# Mutating a minibinder against a Bacillota FAD-binding protein

The target was an FAD-binding PCMH-type domain-containing protein from Bacillota.

Target sequence: MELKGFEFVIGSMVTLRELETHPGFCVYTKGAARDSVKDIVGVQFRNLATVGGSLYGRFGFSDVLTFFLALDTQVELYHAGRVSLEEFSGMPKDRDILVRVIVKKHSLACTYLAHRNTRTDFPVLACALSVDEREGKIVVGARPSKAVMWKMTSEEAKKLREGKLTDGEKEAMFERVSGETVLGSNMRASREYREHLLGVLMERGLDALNQEAQGGEQA

Starting binder sequence: HSAAARRRLARRLMVPAGLPMMGVLGEIEDDGEAERQVRRHLRKVYPQVRDGLTPDERREFRAIIDSGADADELLRRYLALFERVAA

In silico complex, binder last:
């Protein structure tokens, strides 16, 4: 995994353990890189599981997919070349090879939250939130379907960058995202419980980003 | 192959063998079909790793395959087994 100027270049064979312990990437993502993988199974699994394998699978419970969708992420496919991660996540599976992941650097605030019934279980629901100088994103994963990404309005993102997002605006964001996100039921949780969790995780995530802007050093 | 070598091989195979099962959960919306496909993959994996597992681990693996669990739970139990094998 290398930082090359304004982007991180992550080989597909980079392990989840390497990702969670990489100082530069963890600093850039404000600890969200570590938070996204720390509860995946156990350390033995993370020493062998790869970023490429985790993204190529486009799994419903994938903390990795949910996390990287909140960043300015492209994947490089051997035959198809570079495409956005969002576009890749919607592509049919084929025989192409995921070679590397590219994350472009921005003035990023980012947080990753998930609820698990026990620490090493798959997430019941996951939520990654980010804002940078261009846009804000809300990514909902473990629905139990694979993650979907929603963009904040320009006004919401601006207020969040300034640490001025109000409780009413957070509620309006929740109502919009909840109304647009298909949540399902499985053995881990009902749709209704996931909807409740979405509200909790979004509120916590938006509060964290709002507070980061208020308490952060001027860059 | 020594017992240690067979166990190292089992450890190396169990993680990538889990990826197709994770893929099923991302692609297949029908719960019954997802369960059948994950169970099919587990049946393919077991003979490849069996010789590196203890008798108790073999029994647990087969119990996972034979359980009435849904696709998510099958995979969760498989990965939990891997963690104990790798410990």
């Amino acid at each position: 995994m290398e930082l090359k100027g304004f982007e991180f270049v992550i080989g597909s064979m980079v392990t989840l353990r390497e990702l969670e312990t990489h100082p530069g990437f963890c600093v850039y993502t404000k600890g969200a890189a570590r938070d996204s993988v720390k509860d995946i199974v156990g350390v033995q699994f993370r020493n062998l599981a790869t970023v490429g394998g985790s993204l190529y699978g486009r799994f419903g419970f994938s903390d990795v997919l949910t996390f990287f969708l909140a960043l300015d992420t492209q994947v490089e496919l051997y035959h198809a070349g570079r495409v956005s991660l969002e576009e890749f996540s919607g592509m049919p599976k084929d025989r192409d090879i995921l070679v590397r992941v590219i994350v472009k650097k921005h003035s990023l605030a980012c947080t990753y939250l998930a609820h698990r019934n026990t620490r090493t279980d798959f997430p019941v629901l996951a939520c990654a939130l980010s804002v940078d100088e261009r846009e804000g994103k809300i990514v909902v994963g473990a629905r139990p379907s694979k993650a979907v990404m929603w963009k904040m309005t320009s006004e919401e993102a601006k207020k969040l960058r300034e640490g001025k997002l109000t409780d009413g605006e957070k509620e309006a964001m929740f109502e919009r995202v909840s109304g647009e996100t298909v949540l399902g039921s499985n053995m881990r949780a009902s749709r209704e419980y996931r909807e409740h969790l979405l509200g909790v995780l979004m509120e916590r995530g938006l509060d964290a980003l709002n507070q980061e802007a208020q308490g952060g050093e001027q860059a | 192959h020594s017992a240690a070598a067979r166990r190292r091989l089992a450890r190396r195979l169990m993680v990538p063998a889990g990826l197709p099962m994770m893929g099923v959960l991302g692609e297949i919306e029908d719960d019954g079909e997802a369960e059948r496909q994950v169970r099919r993959h587990l049946r393919k994996v077991y003979p490849q790793v069996r010789d590196g597992l203890t008798p108790d681990e073999r029994r647990e693996f087969r119990a996972i395959i034979d359980s009435g669990a849904d696709a998510d739970e099958l995979l969760r139990r498989y990965l939990a087994l891997f963690e104990r094998v790798a410990a």

Every structure and binding outcome described here was computed, and none was measured in an experiment.

## 1. R40S + D70N + A71G

With R40S + D70N + A71G, the binder was predicted to hold the target more firmly than the starting design did. This mutant became the working design, the one to beat and to build on.

Only binder position 70, in the loop before helix 4, met the target, resting against its M187 as either aspartate or asparagine. Positions 40 (helix 2) and 71 (helix 4) made no lasting contact before or after. Elsewhere, the binder's D31 gained contact with target M187, and its D72 settled against target R188. The binder may have seated better along this target loop, but no single mutation could be credited.

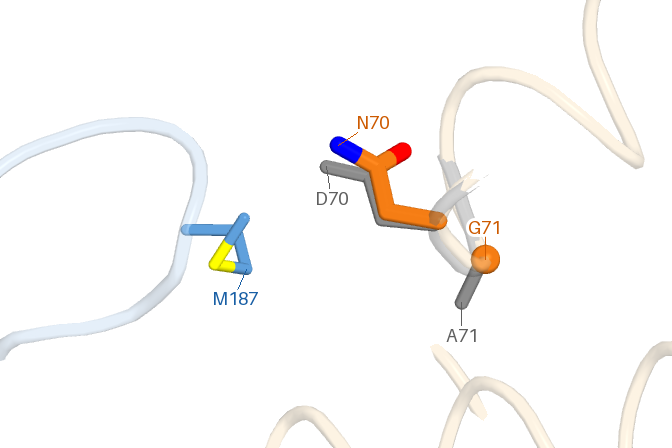
D70N and A71G near target M187, with the old binder laid onto the new pose, old side chains in gray, new ones in orange and target residues in blue. The close-ups each come from a single predicted structure, whose polar contacts are dashed; the text follows the consensus of the predictions, so the two can differ.

## 2. L75F + R76Q + E83R

Predicted binding after L75F + R76Q + E83R was far worse than that of the working design. The mutant could not be placed reliably on the target, leaving only the old contacts as clues.

All three positions lay on binder helix 4. L75 had leaned on target F122, R76 had formed a salt bridge with target D121, and E83 had hydrogen-bonded to the target backbone from G42 to F45. A carboxylate suits a run of backbone NH groups, whereas arginine is itself a hydrogen-bond donor. That made E83R a plausible culprit, though the lost salt bridge or the bulkier ring could also have been responsible.

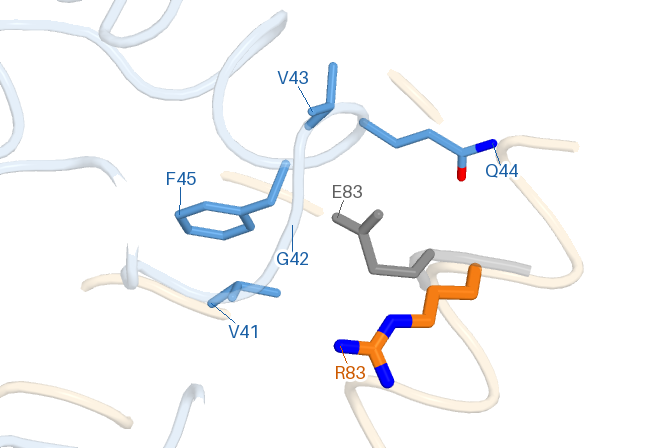
E83R beside target V41, G42, V43, Q44 and F45.

## 3. L25I

Modelled engagement of the target waned in the L25I mutant.

This helix 1 residue kept its backbone hydrogen bond to target R188 and began to touch target F122, as did the binder's M22. Meanwhile, binder L79 lost its contact with F122. Isoleucine branches closer to the backbone than leucine, and that shape may have rearranged the packing around the ring unfavorably.

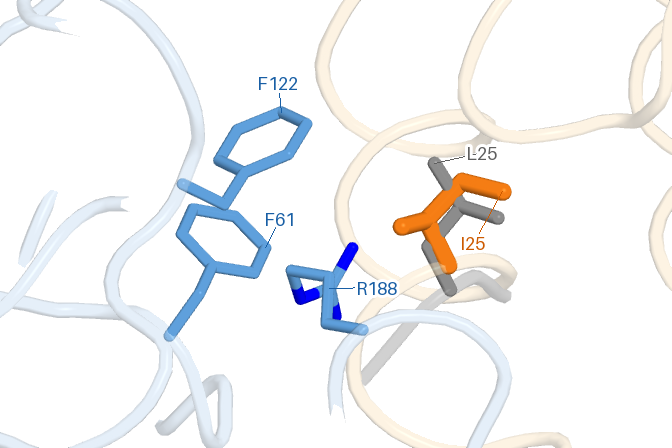
L25I with target F61, F122 and R188.

## 4. D31Q

For D31Q, the predicted direction of binding was downward.

On binder helix 2, D31 had touched target M187 and hydrogen-bonded to its backbone. Glutamine kept the touch but lost the bond, and binder L79 again parted from target F122. A longer, neutral side chain probably fitted this target loop less well than the short carboxylate.

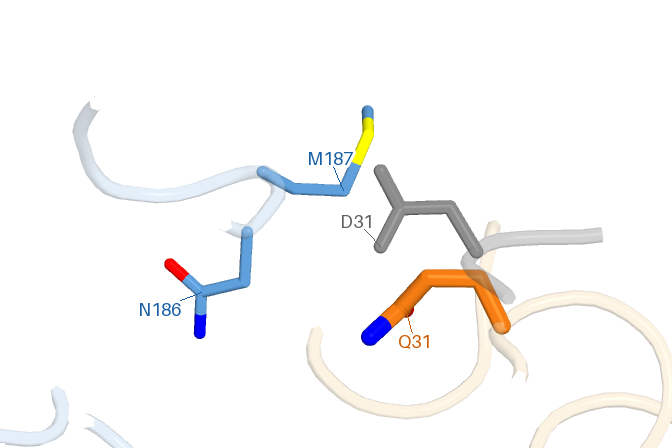
D31Q next to target N186 and M187.

## 5. D31Q + N70H

Once D31Q + N70H was introduced, the computed interaction weakened sharply, and no dependable binding arrangement emerged.

Both binder residues had rested against target M187. Since D31Q alone had cost less, adding N70H evidently deepened the damage, at least alongside glutamine. Two larger side chains may have been too much for the space around that methionine.

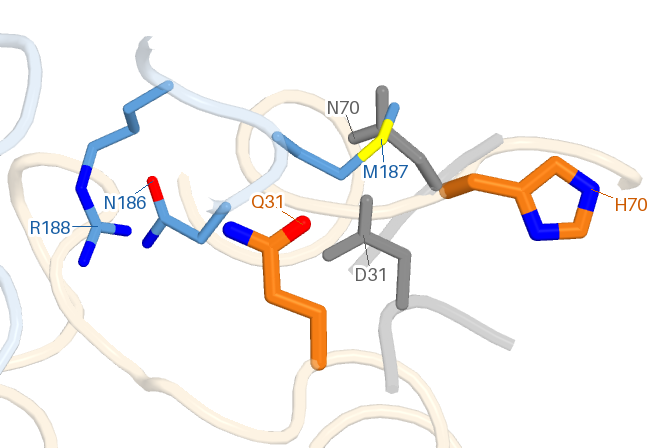
D31Q and N70H near target N186, M187 and R188, with the mutant laid onto the earlier design's pose.

## 6. P16A

Swapped into the working design, P16A boosted predicted binding, and it was carried forward.

Neither proline nor alanine at this helix 1 position kept up any contact with the target, although binder L25 newly reached target F122. Proline lacks the backbone NH needed for a helical hydrogen bond, while alanine favors helices. The mutation may therefore have steadied the helix that presents V15, L19, M22 and L25 to the target.

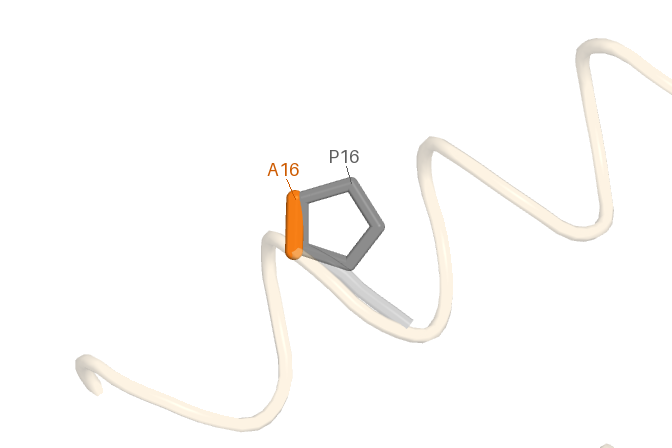
P16A, with no target residue near enough to be drawn.

## 7. E27R + R76F

With E27R + R76F, the binder was expected to hold the target much less firmly.

On binder helix 4, phenylalanine lay against target D121 and F122 but could not replace R76's salt bridge to D121. On helix 1, E27 had made no persistent contact, and arginine only grazed the likewise positive target K93.

The whole binder shifted. Its V15 left target F45, L48 and A49, while new contacts formed between binder M14 and target F45, binder D72 and target F61, and binder E73 and target R188. Losing the salt bridge may have loosened the original placement, but the two mutations' effects could not be separated.

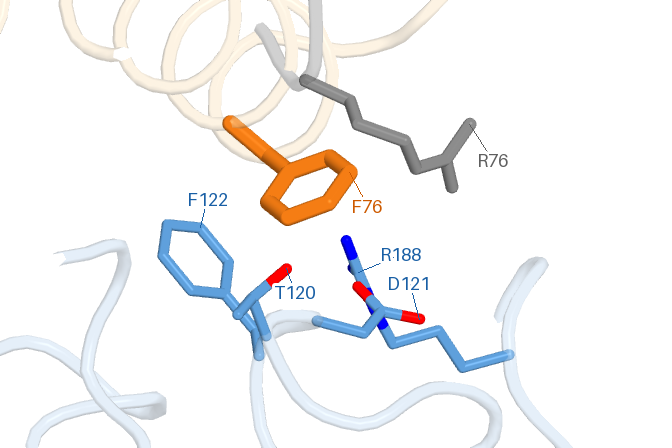
R76F with target T120, D121, F122 and R188.

## 8. M22Y

After M22Y, modelled binding was worse than that of the working design.

The methionine on binder helix 1 had nestled among target F45, F59 and F61. Tyrosine kept F61 and reached F122, but gave up F45 and F59. A flexible methionine can bend to fit between aromatic rings, which a rigid, hydroxyl-tipped ring apparently did less well.

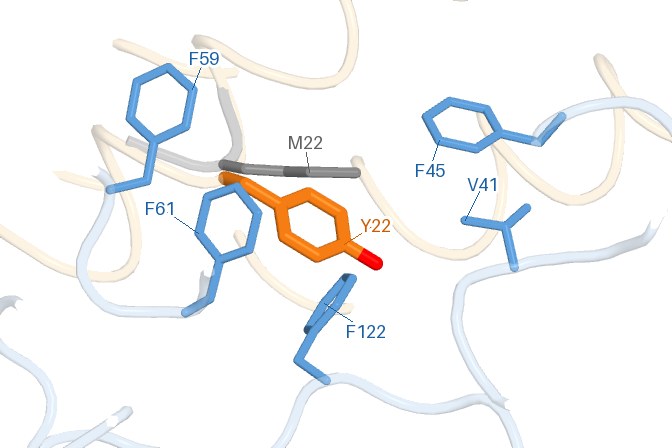
M22Y among target V41, F45, F59, F61 and F122.

## 9. R12Q + D72K + R76M

Predicted engagement fell steeply in the R12Q + D72K + R76M mutant, whose position on the target was left uncertain.

R12, on binder helix 1, had merely brushed target L48. The helix 4 residues had done more: D72 formed a salt bridge with target R188, and R76 with target D121. Lysine would repel that arginine, and methionine has no charge to offer the aspartate. Removing both pairings was the likeliest cause, though no mutation was isolated.

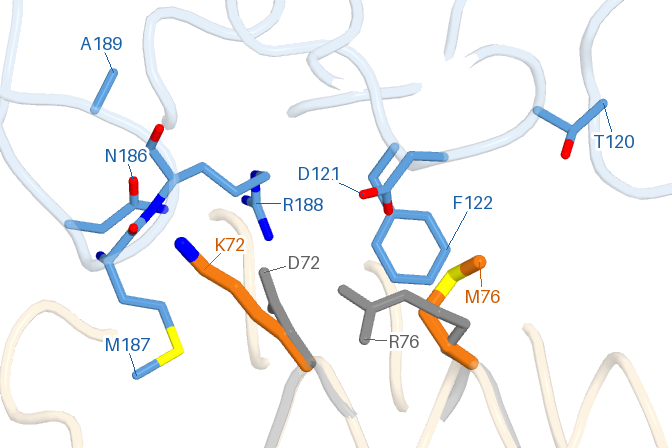
D72K and R76M near target T120 to F122 and N186 to A189, with the mutant laid onto the earlier design's pose.

## 10. D66R

D66R moved predicted binding neither clearly up nor down, and the working design stayed as it was.

This helix 3 position had no sustained contact with the target as either residue. Even a charge reversal seemed to matter little away from the interface.

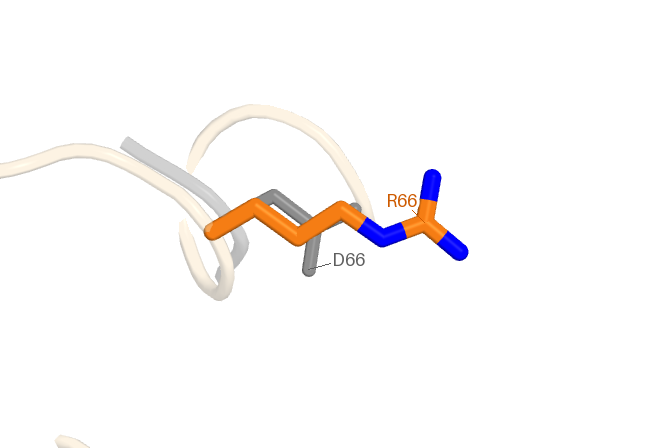
D66R, with no target residue within drawing range.

## 11. D72Y

Once D72Y was introduced, the modelled interaction became much weaker.

The binder's aspartate had lain against target R188 and paired with its charge. Tyrosine did neither and touched target F61 instead. Binder helix 1 also suffered: V15, L19 and L25 lost target A49, G53 and F122, respectively. This suggested that a small acid at position 72 helped to position the whole binder, a job a neutral ring could not do.

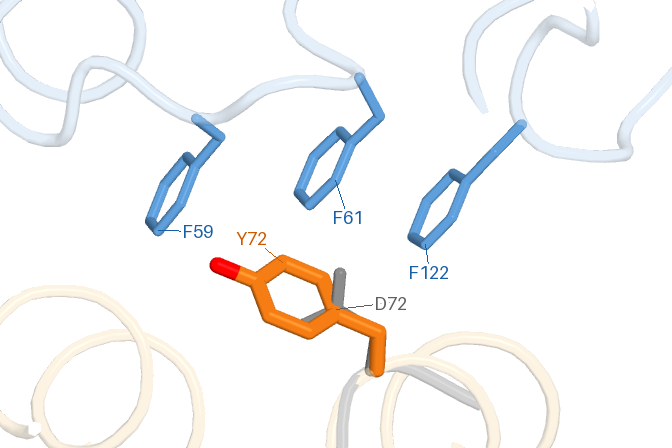
D72Y with target F59, F61 and F122, the old binder laid onto the new pose.

## 12. N70Y + F82W

Placed in the working design, N70Y + F82W severely impaired computed binding, and the prediction gave no trustworthy arrangement of the pair.

The binder's loop residue N70 had been only lightly touching target M187, while F82 on helix 4 had fitted against target Q44, F45 and L48. Tryptophan may have been too large for that spot on the target helix. A ring at position 70 was also suspect, given the earlier result with histidine.

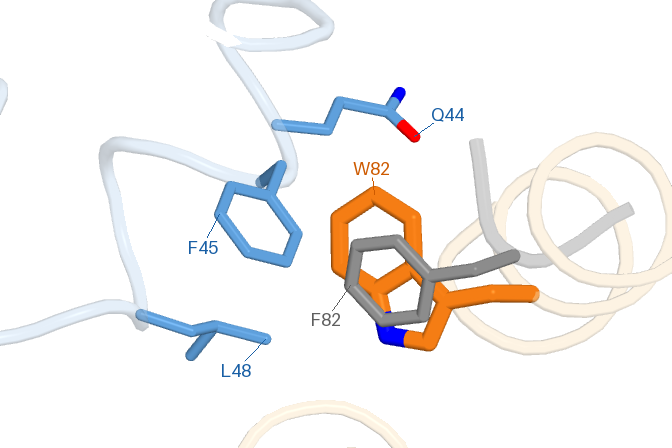
F82W beside target Q44, F45 and L48.

## 13. D31F

With D31F, the binder's predicted hold on the target was far weaker, with no convincing placement to inspect.

Binder D31 had been in contact with target M187. Phenylalanine often pairs well with methionine, but here it may simply not have fitted. Together with D31Q, this pointed to a preference for a short, acidic side chain at this helix 2 position.

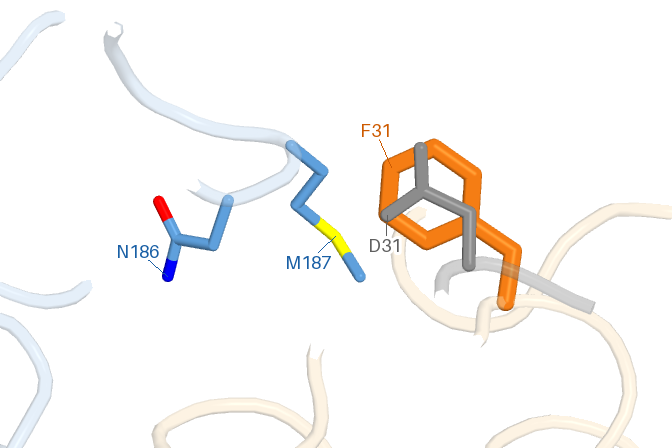
D31F next to target N186 and M187.

## 14. A3P + P20E

Computed binding after A3P + P20E was far better than that of the working design, and both mutations were kept.

Neither helix 1 position had a regular contact with the target, before or after. The neighboring binder L19 gained contact with target F45, and binder E83 traded a backbone hydrogen bond to target G42 for one to V43.

These small shifts did not by themselves explain so large a gain. Proline is usually comfortable in a helix's first turn and disruptive in its middle, so the pair may have left helix 1 better formed. That would echo P16A, although P20E was never tried alone.

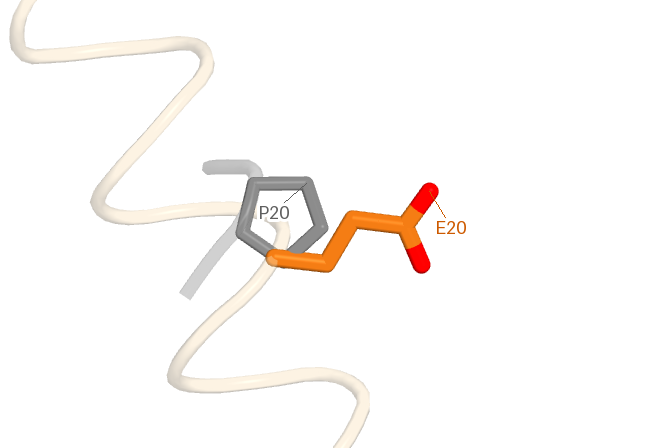
P20E, with no target residue close enough to appear.

## 15. L75E

The L75E mutant's expected engagement of the target declined.

Glutamate on binder helix 4 still touched target F122, as leucine had. Binder M22 also reached that ring, and E83's hydrogen bond moved back from target V43 to G42. The likely cost was putting a charge against a hydrophobic surface, where it would shed water with little in return.

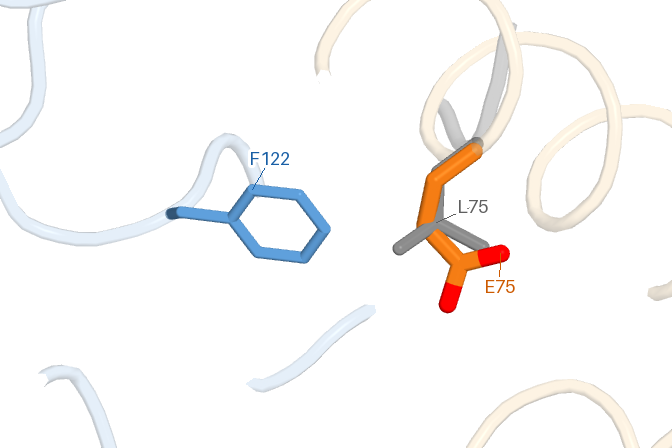
L75E against target F122.

## 16. E27K + R76V

For E27K + R76V, predicted binding went sharply downward.

Binder E27 had skimmed target G57 and K93, and lysine now placed a positive charge near K93's own. Valine at binder position 76 touched target F122 but abandoned the salt bridge with D121. As with L75E, binder M22 reached F122 and E83 switched from target V43 to G42.

Either repulsion or the missing salt bridge could have hurt. Every mutant lacking R76 had fared much worse, but each also carried other mutations.

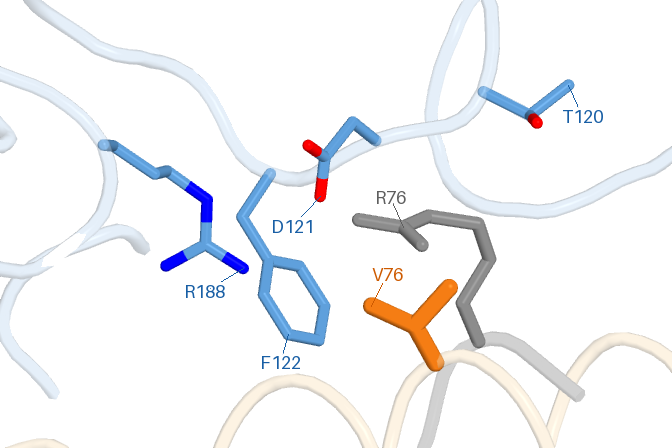
R76V with target T120, D121, F122 and R188.

## 17. D72E

Once D72E was introduced, the predicted interaction weakened.

Glutamate kept both the contact and the salt bridge with target R188, and it no longer sat close to the like-charged target D121. However, binder L25 lost target F122, D31 lost target M187, and E83 lost its hydrogen bond to target V43. The extra methylene may have nudged the binder out of place. Read with D72Y, this suggested that length mattered here as well as charge.

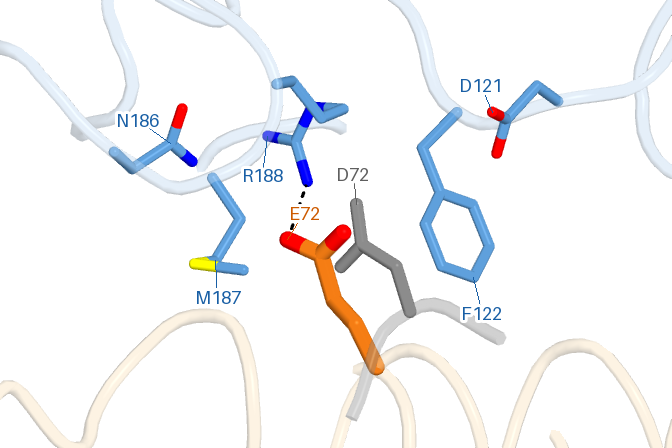
D72E with target D121, F122, N186, M187 and R188.

## The final design

The best design overall was mutant 14, carrying A3P + P16A + P20E + R40S + D70N + A71G. It was predicted to bind far better than the starting design, with a confidently modelled interface.

Final binder sequence: HSPAARRRLARRLMVAAGLEMMGVLGEIEDDGEAERQVRSHLRKVYPQVRDGLTPDERREFRAIIDSGANGDELLRRYLALFERVAA

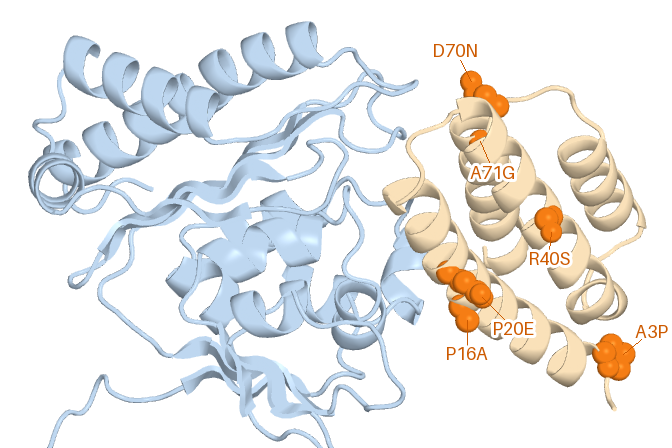
The whole final complex, with the target in pale blue, the binder in pale orange and side chains that differ from the start as orange spheres.

## What this target wants

The predictions favored a hydrophobic face built from binder helices 1 and 4. Binder V15, L19, M22, L25, L75, L79 and F82 covered a patch formed chiefly by target F45, L48, F59, F61 and F122. Flexible methionine was preferred to tyrosine at 22, leucine to isoleucine at 25, and leucine to glutamate at 75. V15, L19 and L79 were never mutated, so only their contacts spoke for them.

Around that patch, the models favored specific polar partners on the binder: aspartate at 72 for target R188, and aspartate at 31 beside target M187. They also supported arginine at 76 for target D121, glutamate at 83 for the target's V43 to F45 backbone, and a small residue at 70, though these were changed only in combinations.

The predictions argued against added bulk near target M187, broken salt bridges, a charge against target F122 and, less certainly, a positive charge near target K93. The gains came almost entirely from positions that did not touch the target, so the predictions favored keeping the contact residues and refining the scaffold behind them, especially by clearing prolines from the middle of helix 1.